Scientist: The target is a ceramidase from Micrococcales: MVGAIVLHAALRTGSPSKRGRNDLISMGNERRVTSVPEPEPDASTAATATTQTLPESPAAELRVALFRVTRRLKQQRATADITEGQHAVLTTLCKHGAMTPGALADHERVKPPSMTRTVNALVERGFVRKSGNPDDGRQVVVELTDEGHREIVETRRRRDKWLAVQLDELTPAQRETLHQAAEILLEVAAR

The starting minibinder is: GLTPDQEWKNKIYTMIMVLQKFGWKELFDYQMKNAKDDKDKEQIKKDYEAMMDQIDKDEDSFML

Predicted starting complex, target first:
Amino acid sequence: MVGAIVLHAALRTGSPSKRGRNDLISMGNERRVTSVPEPEPDASTAATATTQTLPESPAAELRVALFRVTRRLKQQRATADITEGQHAVLTTLCKHGAMTPGALADHERVKPPSMTRTVNALVERGFVRKSGNPDDGRQVVVELTDEGHREIVETRRRRDKWLAVQLDELTPAQRETLHQAAEILLEVAAR
Amino acid sequence: GLTPDQEWKNKIYTMIMVLQKFGWKELFDYQMKNAKDDKDKEQIKKDYEAMMDQIDKDEDSFML
């Protein structure tokens, strides 16, 4: 919940109505951060206490802001009550084709019982189906249904719409700056 | 293929992911410099690798 609240505040501060003096994805300023409830770091987690964040820096603020934007994008699912983990299985099957539950668990970095529950929930919703492999006897393979594919396509439309609304609040100069930044970073990503 | 609007959105999604990777790399370097022992370093590496993997998965999802 904390990430969603902070992400919402960051996107509003990108408004061209002068709150947008900060950049499009500008969070981590004390004013905007103070609107985030102090959430849980789980105070009982000693590992959290020993893993220190950087001292305050522009890179740390940018990392937090981009993480928050990413959470908002993930929340733009066509079916609101499937989990991020359930949706991740759909996208993995879309990209890689049919997979065993074991391969899915490895890919998603979750334990096999957790993946079994996720797959069963997706079968119940009609987004995936299980089928047997007659050559392998007892092996089950999971694959997308047409409805699962439609869920992915509609989720892409919702994400693109949400992003377009945010970008429309920028000035033309700000949009051109983002376009140029994206082109530079695509070159970095290609190396 | 992709429509021109989808290509533009993909550029934005890639920019977000690349910038996330830069931010997490800076955090990783700081944590490695301040790690207490080899056990701490191994955990820092595992967390970093998991985050990079998750960012790649998120990018794939956004571009479908």
């Amino acid at each position: 919940m904390v990430g969603a609240i902070v992400l919402h505040a960051a996107l509003r501060t990108g408004s061209p109505s002068k709150r947008g003096r900060n950049d499009l994805i500008s969070m981590g300023n004390e004013r905007r951060v103070t609107s985030v409830p102090e959430p849980e770091p789980d105070a009982s987690t000693a590992a959290t206490a020993t893993t220190q964040t950087l001292p305050e820096s522009p890179a740390a603020e940018l990392r937090v802001a981009l993480f928050r934007v990413t959470r908002r994008l993930k929340q733009q699912r066509a079916t609101a009550d499937i989990t991020e983990g359930q949706h991740a299985v759909l996208t993995t099957l879309c990209k890689h084709g049919a997979m065993t539950p074991g391969a899915l668990a490895d890919h998603e970095r979750v334990k096999p019982p957790s993946m079994t529950r996720t797959v069963n929930a997706l079968v119940e919703r009609g987004f995936v189906r299980k089928s047997g492999n007659p050559d392998d006897g007892r092996q089950v393979v999971v694959e997308l249904t047409d409805e699962g594919h439609r869920e992915i396509v509609e989720t892409r439309r919702r994400r693109d719409k949400w992003l377009a609304v945010q970008l429309d609040e920028l000035t033309p100069a700000q949009r051109e700056t983002l376009h140029q930044a994206a082109e530079i970073l695509l070159e970095v990503a290609a190396r | 293929g992709l429509t021109p609007d989808q290509e533009w959105k993909n550029k934005i999604y890639t920019m977000i992911m690349v910038l996330q990777k830069f931010g997490w790399k800076e955090l990783f370097d700081y944590q490695m410099k301040n790690a207490k022992d080899d056990k701490d370093k191994e955990q820092i590496k595992k967390d970093y690798e998991a985050m990079m993997d998750q960012i790649d998965k998120d990018e794939d999802s956004f571009m479908l």

Colleague: Every structure here, and every gain, loss or tie, is computed rather than measured.

Scientist: Is the binder mutant with p.Gln20Leu, p.Phe22Ala, p.Tyr30Met and p.Met63Phe predicted to bind less well than the start?

Colleague: Yes, far less well. In the binder's first helix, Leu20 trades a hydrogen bond to target Thr70 for packing against target Phe67, while positions 22 and 30 lose touch. In its second helix, position 63 loses a backbone hydrogen bond to target Arg156. The whole binder shifts, so blame is hard to assign.

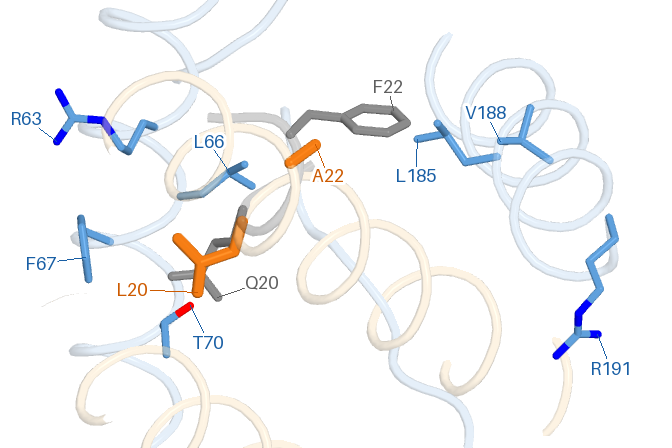
Binder p.Gln20Leu and p.Phe22Ala near target Leu66, Phe67, Thr70 and Leu185, with old side chains gray, new ones orange and target residues blue. Throughout, dashed lines are the polar contacts of just the one model drawn; the text follows the consensus of the predictions, so the two can differ.

Scientist: Do p.Tyr13Ala and p.Gln20Pro do anything to binding at all?

Colleague: Yes, they greatly weaken predicted binding, leaving no reliable placement. Binder Tyr13 normally lies against target Leu73 and Leu163 and hydrogen-bonds to Asp160. Alanine lacks that reach, and proline probably disrupts the first helix. Either could suffice.

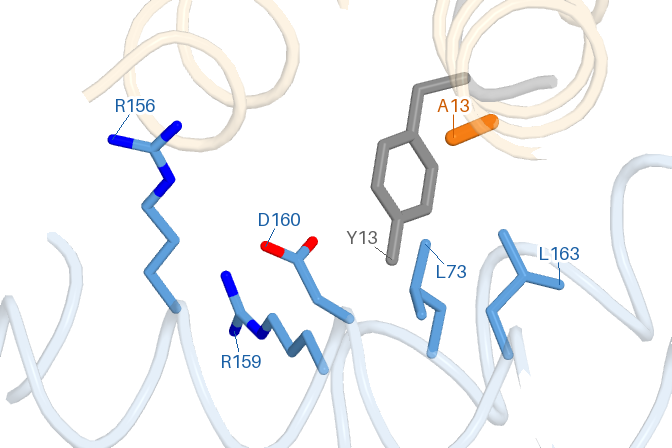
Binder p.Tyr13Ala near target Leu73, Asp160 and Leu163.

Scientist: Should I expect p.Ile16Tyr with p.Leu27Met to leave binding intact, or change it?

Colleague: Expect a large change for the worse. Binder Ile16 and Leu27 originally meet target Leu66 and Leu54, respectively, but the mutant's position is uncertain. Tyrosine may be too bulky and polar for the space beside target Leu66.

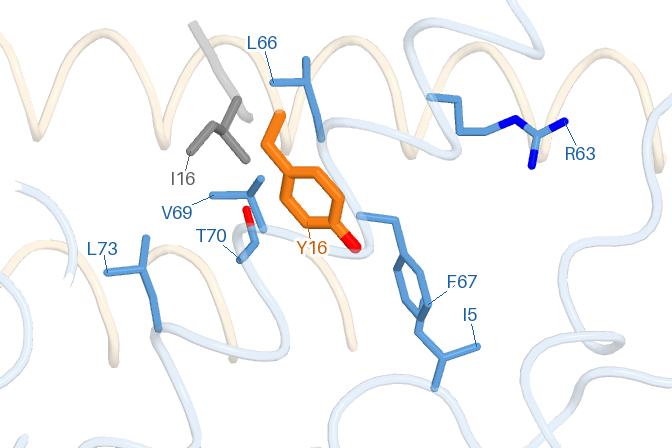
Binder p.Ile16Tyr near target Leu66, Val69 and Thr70.

Scientist: Does the p.Leu19Met, p.Tyr30Met mutant bind less well than the incumbent?

Colleague: No, about as well in the prediction, so the start remains the incumbent. Binder Met19 keeps target Leu66 and Leu185 and adds Leu62, while Met30 lets go of target Leu54 and Pro55. Both effects may be small, or they may cancel.

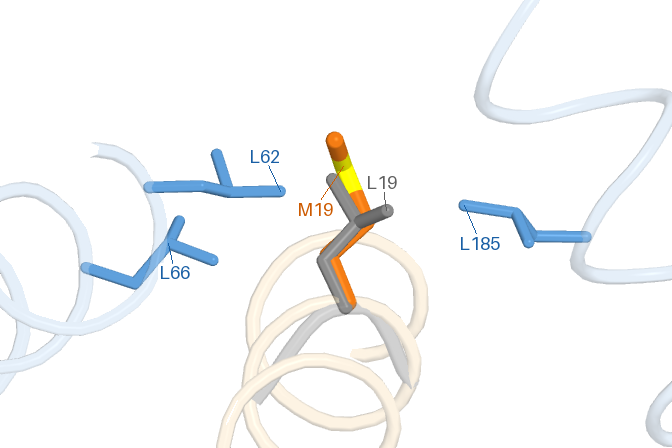
Binder p.Leu19Met near target Leu62, Leu66 and Leu185.

Scientist: Do p.Ile16Met, p.Leu19Phe, p.Glu26Lys and p.Phe62Met affect binding?

Colleague: Yes, computed binding falls sharply, with no dependable pose. In the incumbent, Ile16 and Leu19 share target Leu66, Glu26 is peripheral, and Phe62 nestles among target Thr70, Leu73, Lys74 and Arg159. Reshaping several hydrophobic contacts at once plausibly spoils the fit.

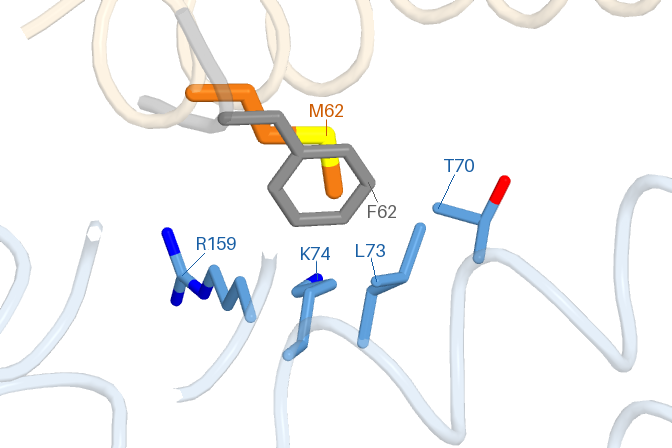
Binder p.Phe62Met near target Thr70, Leu73, Lys74 and Arg159.

Scientist: Would p.Lys57His with p.Phe62Tyr preserve binding, or change it?

Colleague: Predicted binding gets much worse, and the docking is uncertain. Histidine may not reach the backbone of target His107, to which binder Lys57 hydrogen-bonds. Tyrosine adds a hydroxyl that might be costly to bury near target Leu73.

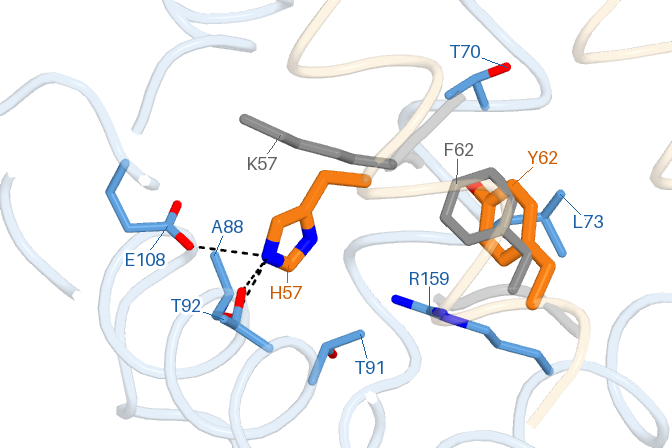
Binder p.Phe62Tyr and p.Lys57His near target Leu73, Thr91, Glu108 and Arg159.

Scientist: Does the p.Ile12Phe, p.Phe62Met mutant bind less well?

Colleague: Yes, less well, as modelled. Binder Phe12 adds target Leu178 to its Leu163 contact, but Met62 packs only against target Leu73, though its backbone bond to Arg156 survives. The broad phenyl ring at binder position 62 seems hard to replace.

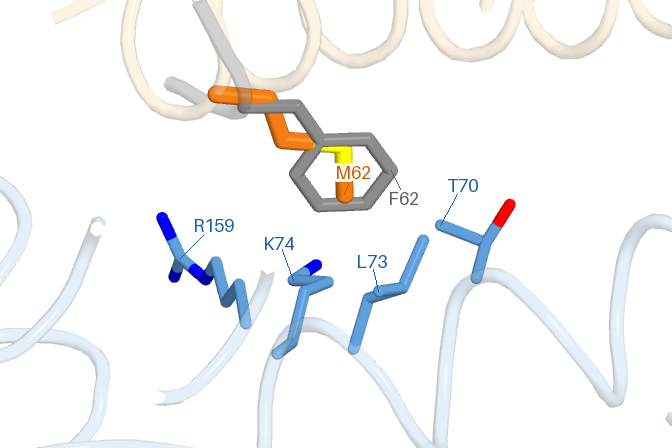
Binder p.Phe62Met beside target Thr70, Leu73, Lys74 and Arg159.

Scientist: Do p.Gly23Leu and p.Ala50Ile make any difference?

Colleague: Yes, they strengthen predicted binding, and this mutant becomes the incumbent. Both old residues scarcely reach the target. Now Leu23, on the first helix, meets target Ala59, Leu62 and Arg63, and Ile50, on the second, meets target Ile5. Binder Trp24, Asp47 and Met51 also gain contacts with the target's N-terminal helix. Filling gaps with nonpolar side chains probably helps, though neither mutation is tested alone.

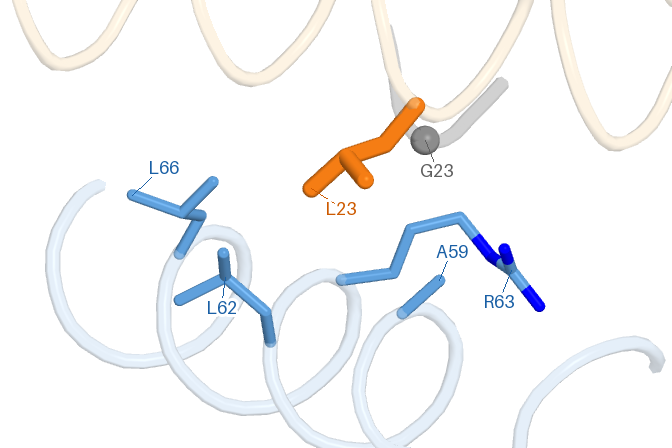
Binder p.Gly23Leu near target Ala59, Leu62 and Arg63.

Scientist: Should I expect p.Gln6Ala, p.Tyr30Phe, p.Asp58Asn and p.Leu64Trp to change binding?

Colleague: Yes, expect it to be far worse. Binder Leu64 fits against target Thr91, Cys94 and Ile152, whereas Trp64, perhaps too large, makes only a backbone hydrogen bond to target Arg156. Binder Asn58 loses the salt bridge to target Lys74. Although Phe30 gains target Leu54, the binder shifts and its Ile50 leaves target Ile5.

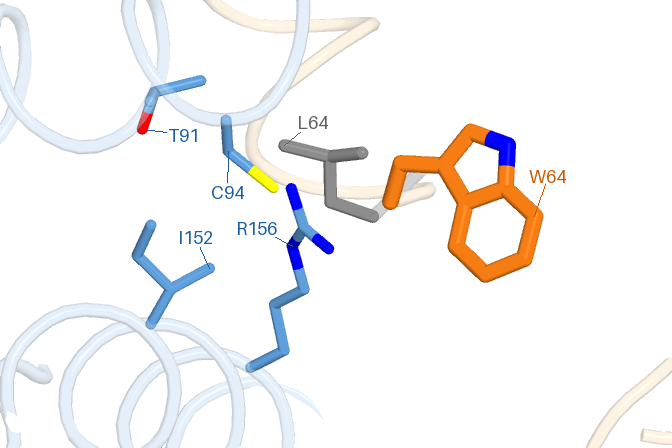
Binder p.Leu64Trp near target Thr91, Cys94, Ile152 and Arg156.

Scientist: Does the mutant with p.Ile12Val, p.Leu19Ile, p.Leu23Ile and p.Asn34Tyr bind less well than the incumbent?

Colleague: Yes, that is the prediction. Binder Val12 keeps target Leu163, Ile19 adds target Leu62, and position 34 stays off the interface. However, Ile23 loses target Ala59, and binder Leu27 loses target Arg63. Branching close to the backbone may suit position 23 poorly.

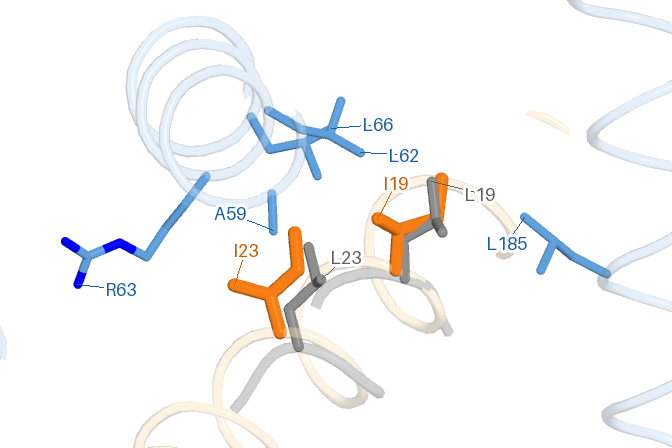
Binder p.Leu23Ile and p.Leu19Ile near target Ala59, Leu62, Arg63 and Leu66.

Scientist: Do p.Lys9Ala, p.Phe22Ile, p.Met51Ile and p.Glu59Tyr do anything to binding?

Colleague: Yes, modelled binding strengthens, and all are carried into the new incumbent. The contacts don't readily explain it. Binder Ala9 keeps target Asp160 but loses Leu163 and Ala164, Ile51 loosens against the target's N-terminal helix, Ile22 only grazes target Leu185, and Tyr59 has no lasting partner. Binder Asp58 does gain target Thr70.

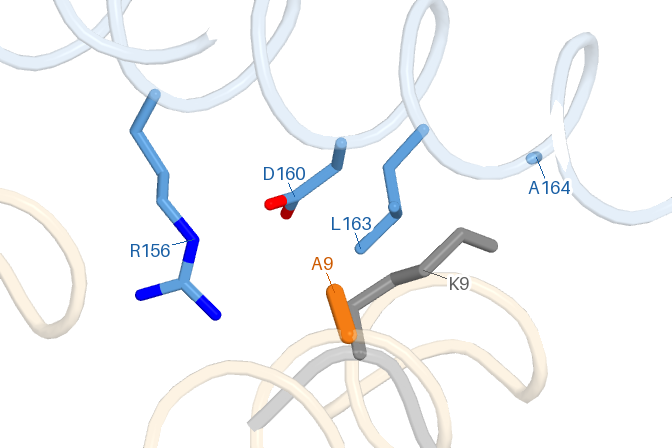
Binder p.Lys9Ala near target Asp160, Leu163 and Ala164.

Scientist: Would p.Ile16Ala, p.Leu19Ile, p.Tyr30Leu and p.Ile50Phe leave binding intact, or change it?

Colleague: They greatly worsen predicted binding. Binder Ala16 hardly reaches target Leu66, and Phe50 keeps target Arg109 but loses Val2 and Ile5. Those losses probably outweigh binder Ile19 gaining target Leu62. Position 30 has little contact to lose.

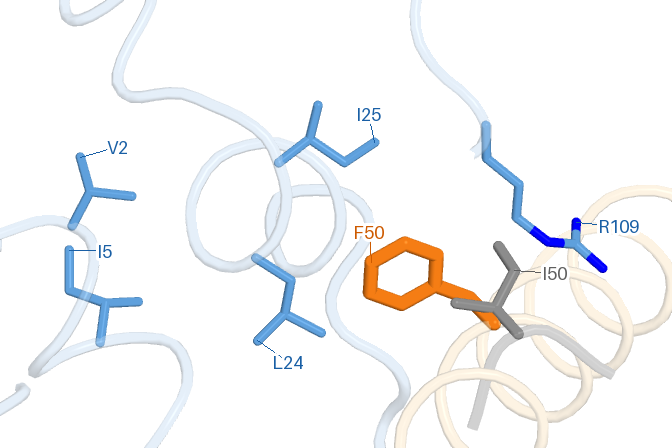
Binder p.Ile50Phe near target Val2, Ile5 and Arg109.

Scientist: Does the mutant with p.Glu7Lys, p.Met17Phe, p.Leu23Gly and p.Ile51Met bind less well?

Colleague: Yes, computed binding drops. Returning binder position 23 to glycine strips away its packing against target Ala59, Leu62 and Arg63. Binder Phe17 gains target Thr70 and Met51 settles against target Val6, apparently without compensating. Binder Lys7 makes no stable contact.

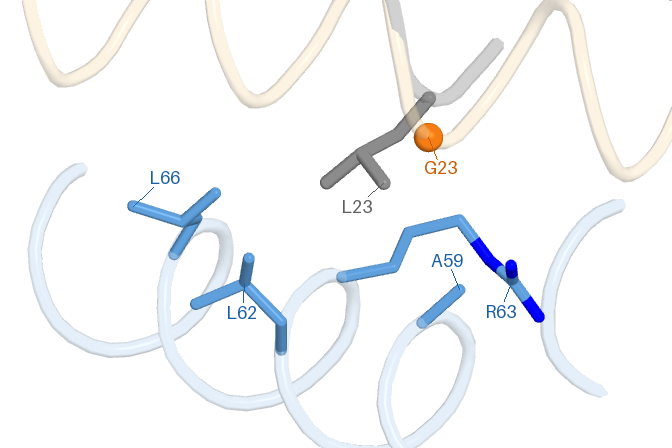
Binder p.Leu23Gly near target Ala59, Leu62 and Arg63.

Scientist: Do p.Leu23Lys and p.Leu27Ala have any effect?

Colleague: Yes, they weaken predicted binding. Binder Lys23 keeps leucine's partners but puts a positive charge near target Arg63, while Ala27 no longer reaches that arginine. Repulsion, lost packing or both could be responsible.

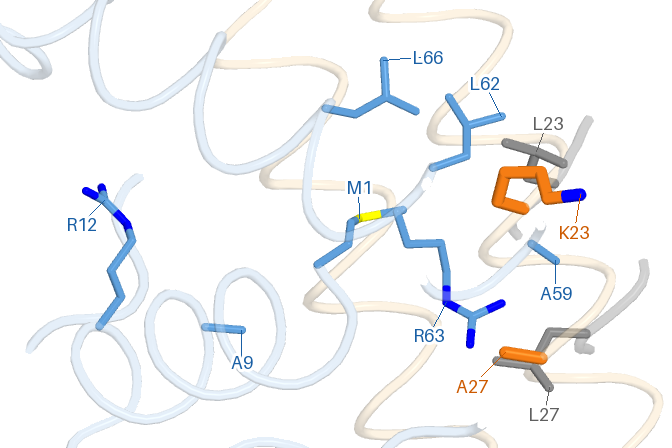
Binder p.Leu23Lys and p.Leu27Ala near target Ala59, Leu62 and Arg63.

Scientist: Should I expect p.Ile22Met, p.Glu26Tyr, p.Asp40Glu and p.Gln54Met to preserve binding, or alter it?

Colleague: Expect it to stay about the same, so the incumbent stands. Binder positions 22, 26 and 40 make little or no contact, and Met54 meets target Val2 as glutamine does. Binder Gln20 loses its hydrogen bond to target Thr70, suggesting that bond is dispensable.

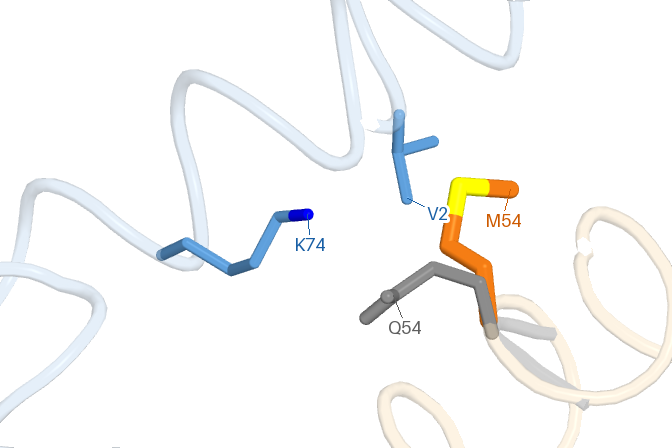
Binder p.Gln54Met near target Val2 and Lys74.

Scientist: Does the p.Val18Ile, p.Asp53Ser mutant bind less well?

Colleague: No, about as well by prediction, and neither mutation is kept. Binder Ile18 holds target Leu185 and Ala189 but loses Val188. Binder Ser53 gives up a salt bridge to target Arg109, which apparently contributes little.

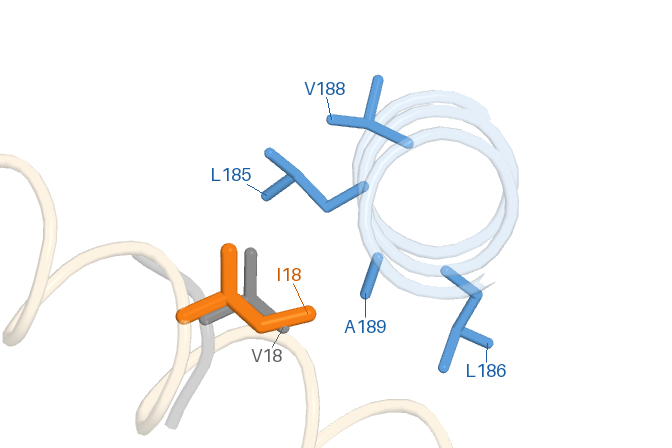
Binder p.Val18Ile near target Leu185, Val188 and Ala189.

Scientist: Do p.Tyr13Lys, p.Ile16Glu, p.Leu23Arg and p.Ile50Val affect binding at all?

Colleague: Yes, modelled binding is far weaker, with no trustworthy arrangement. Charges replace binder residues that cover target Leu73, Leu163, Leu66 and Leu62, and burying them there is probably costly. Valine also shortens the side chain facing target Val2 and Ile5.

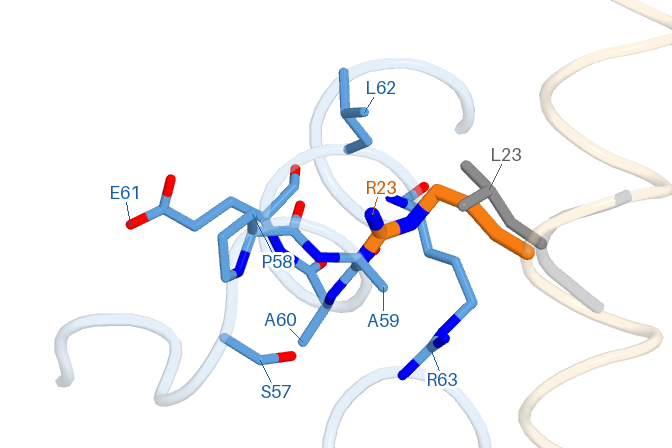
Binder p.Leu23Arg, overlaid on the incumbent's pose, near target Ala59, Leu62 and Arg63.

Scientist: Would p.Glu49His with p.Asp58Ser leave binding intact, or change it?

Colleague: Predicted binding stays essentially intact, and the incumbent remains. Binder position 49 only brushes target Arg109 either way. Binder Ser58 replaces packing and a salt bridge with a hydrogen bond to target Lys74, which may be enough.

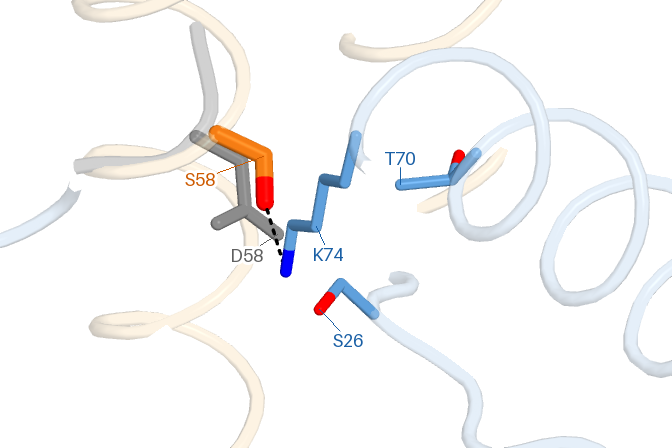
Binder p.Asp58Ser near target Thr70 and Lys74.

Scientist: Which design comes out best overall?

Colleague: The one carrying p.Lys9Ala, p.Phe22Ile, p.Gly23Leu, p.Ala50Ile, p.Met51Ile and p.Glu59Tyr. It has a confidently modelled interface and is predicted to bind far better than the start: GLTPDQEWANKIYTMIMVLQKILWKELFDYQMKNAKDDKDKEQIKKDYEIIMDQIDKDYDSFML

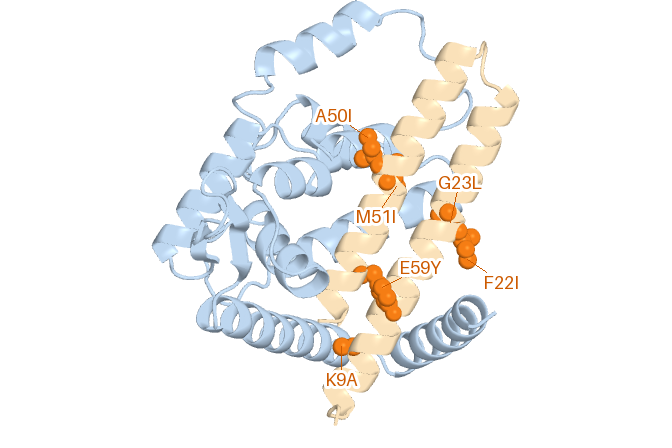
The final complex, with the target pale blue, the binder pale orange and side chains that differ from the start as orange spheres.

Scientist: What does this target want from a binder?

Colleague: The mutations come in groups, so individual preferences are inferences. The predictions favor a largely nonpolar face on the binder's first helix: Tyr13 bridging target Leu73, Leu163 and Asp160, Ile16 against target Leu66, and Met15, Val18 and Leu19 around target Leu185. Isoleucine at 18 and methionine at 19 appear tolerated. They also favor Leu23 beside target Ala59, Leu62 and Arg63, supported by binder Leu27, and Trp24 and Ile50 against the target's N-terminal helix. At the binder's far end, they favor Phe62 by target Leu73 and Leu64 by target Cys94.

The salt bridges from binder Asp53 and Asp58 seem negotiable. The predictions disfavor mutants that put charge or proline on the binder's nonpolar face, shrink positions 13, 16 or 23, place bulky aromatics at 16, 50 or 64, or replace Phe62.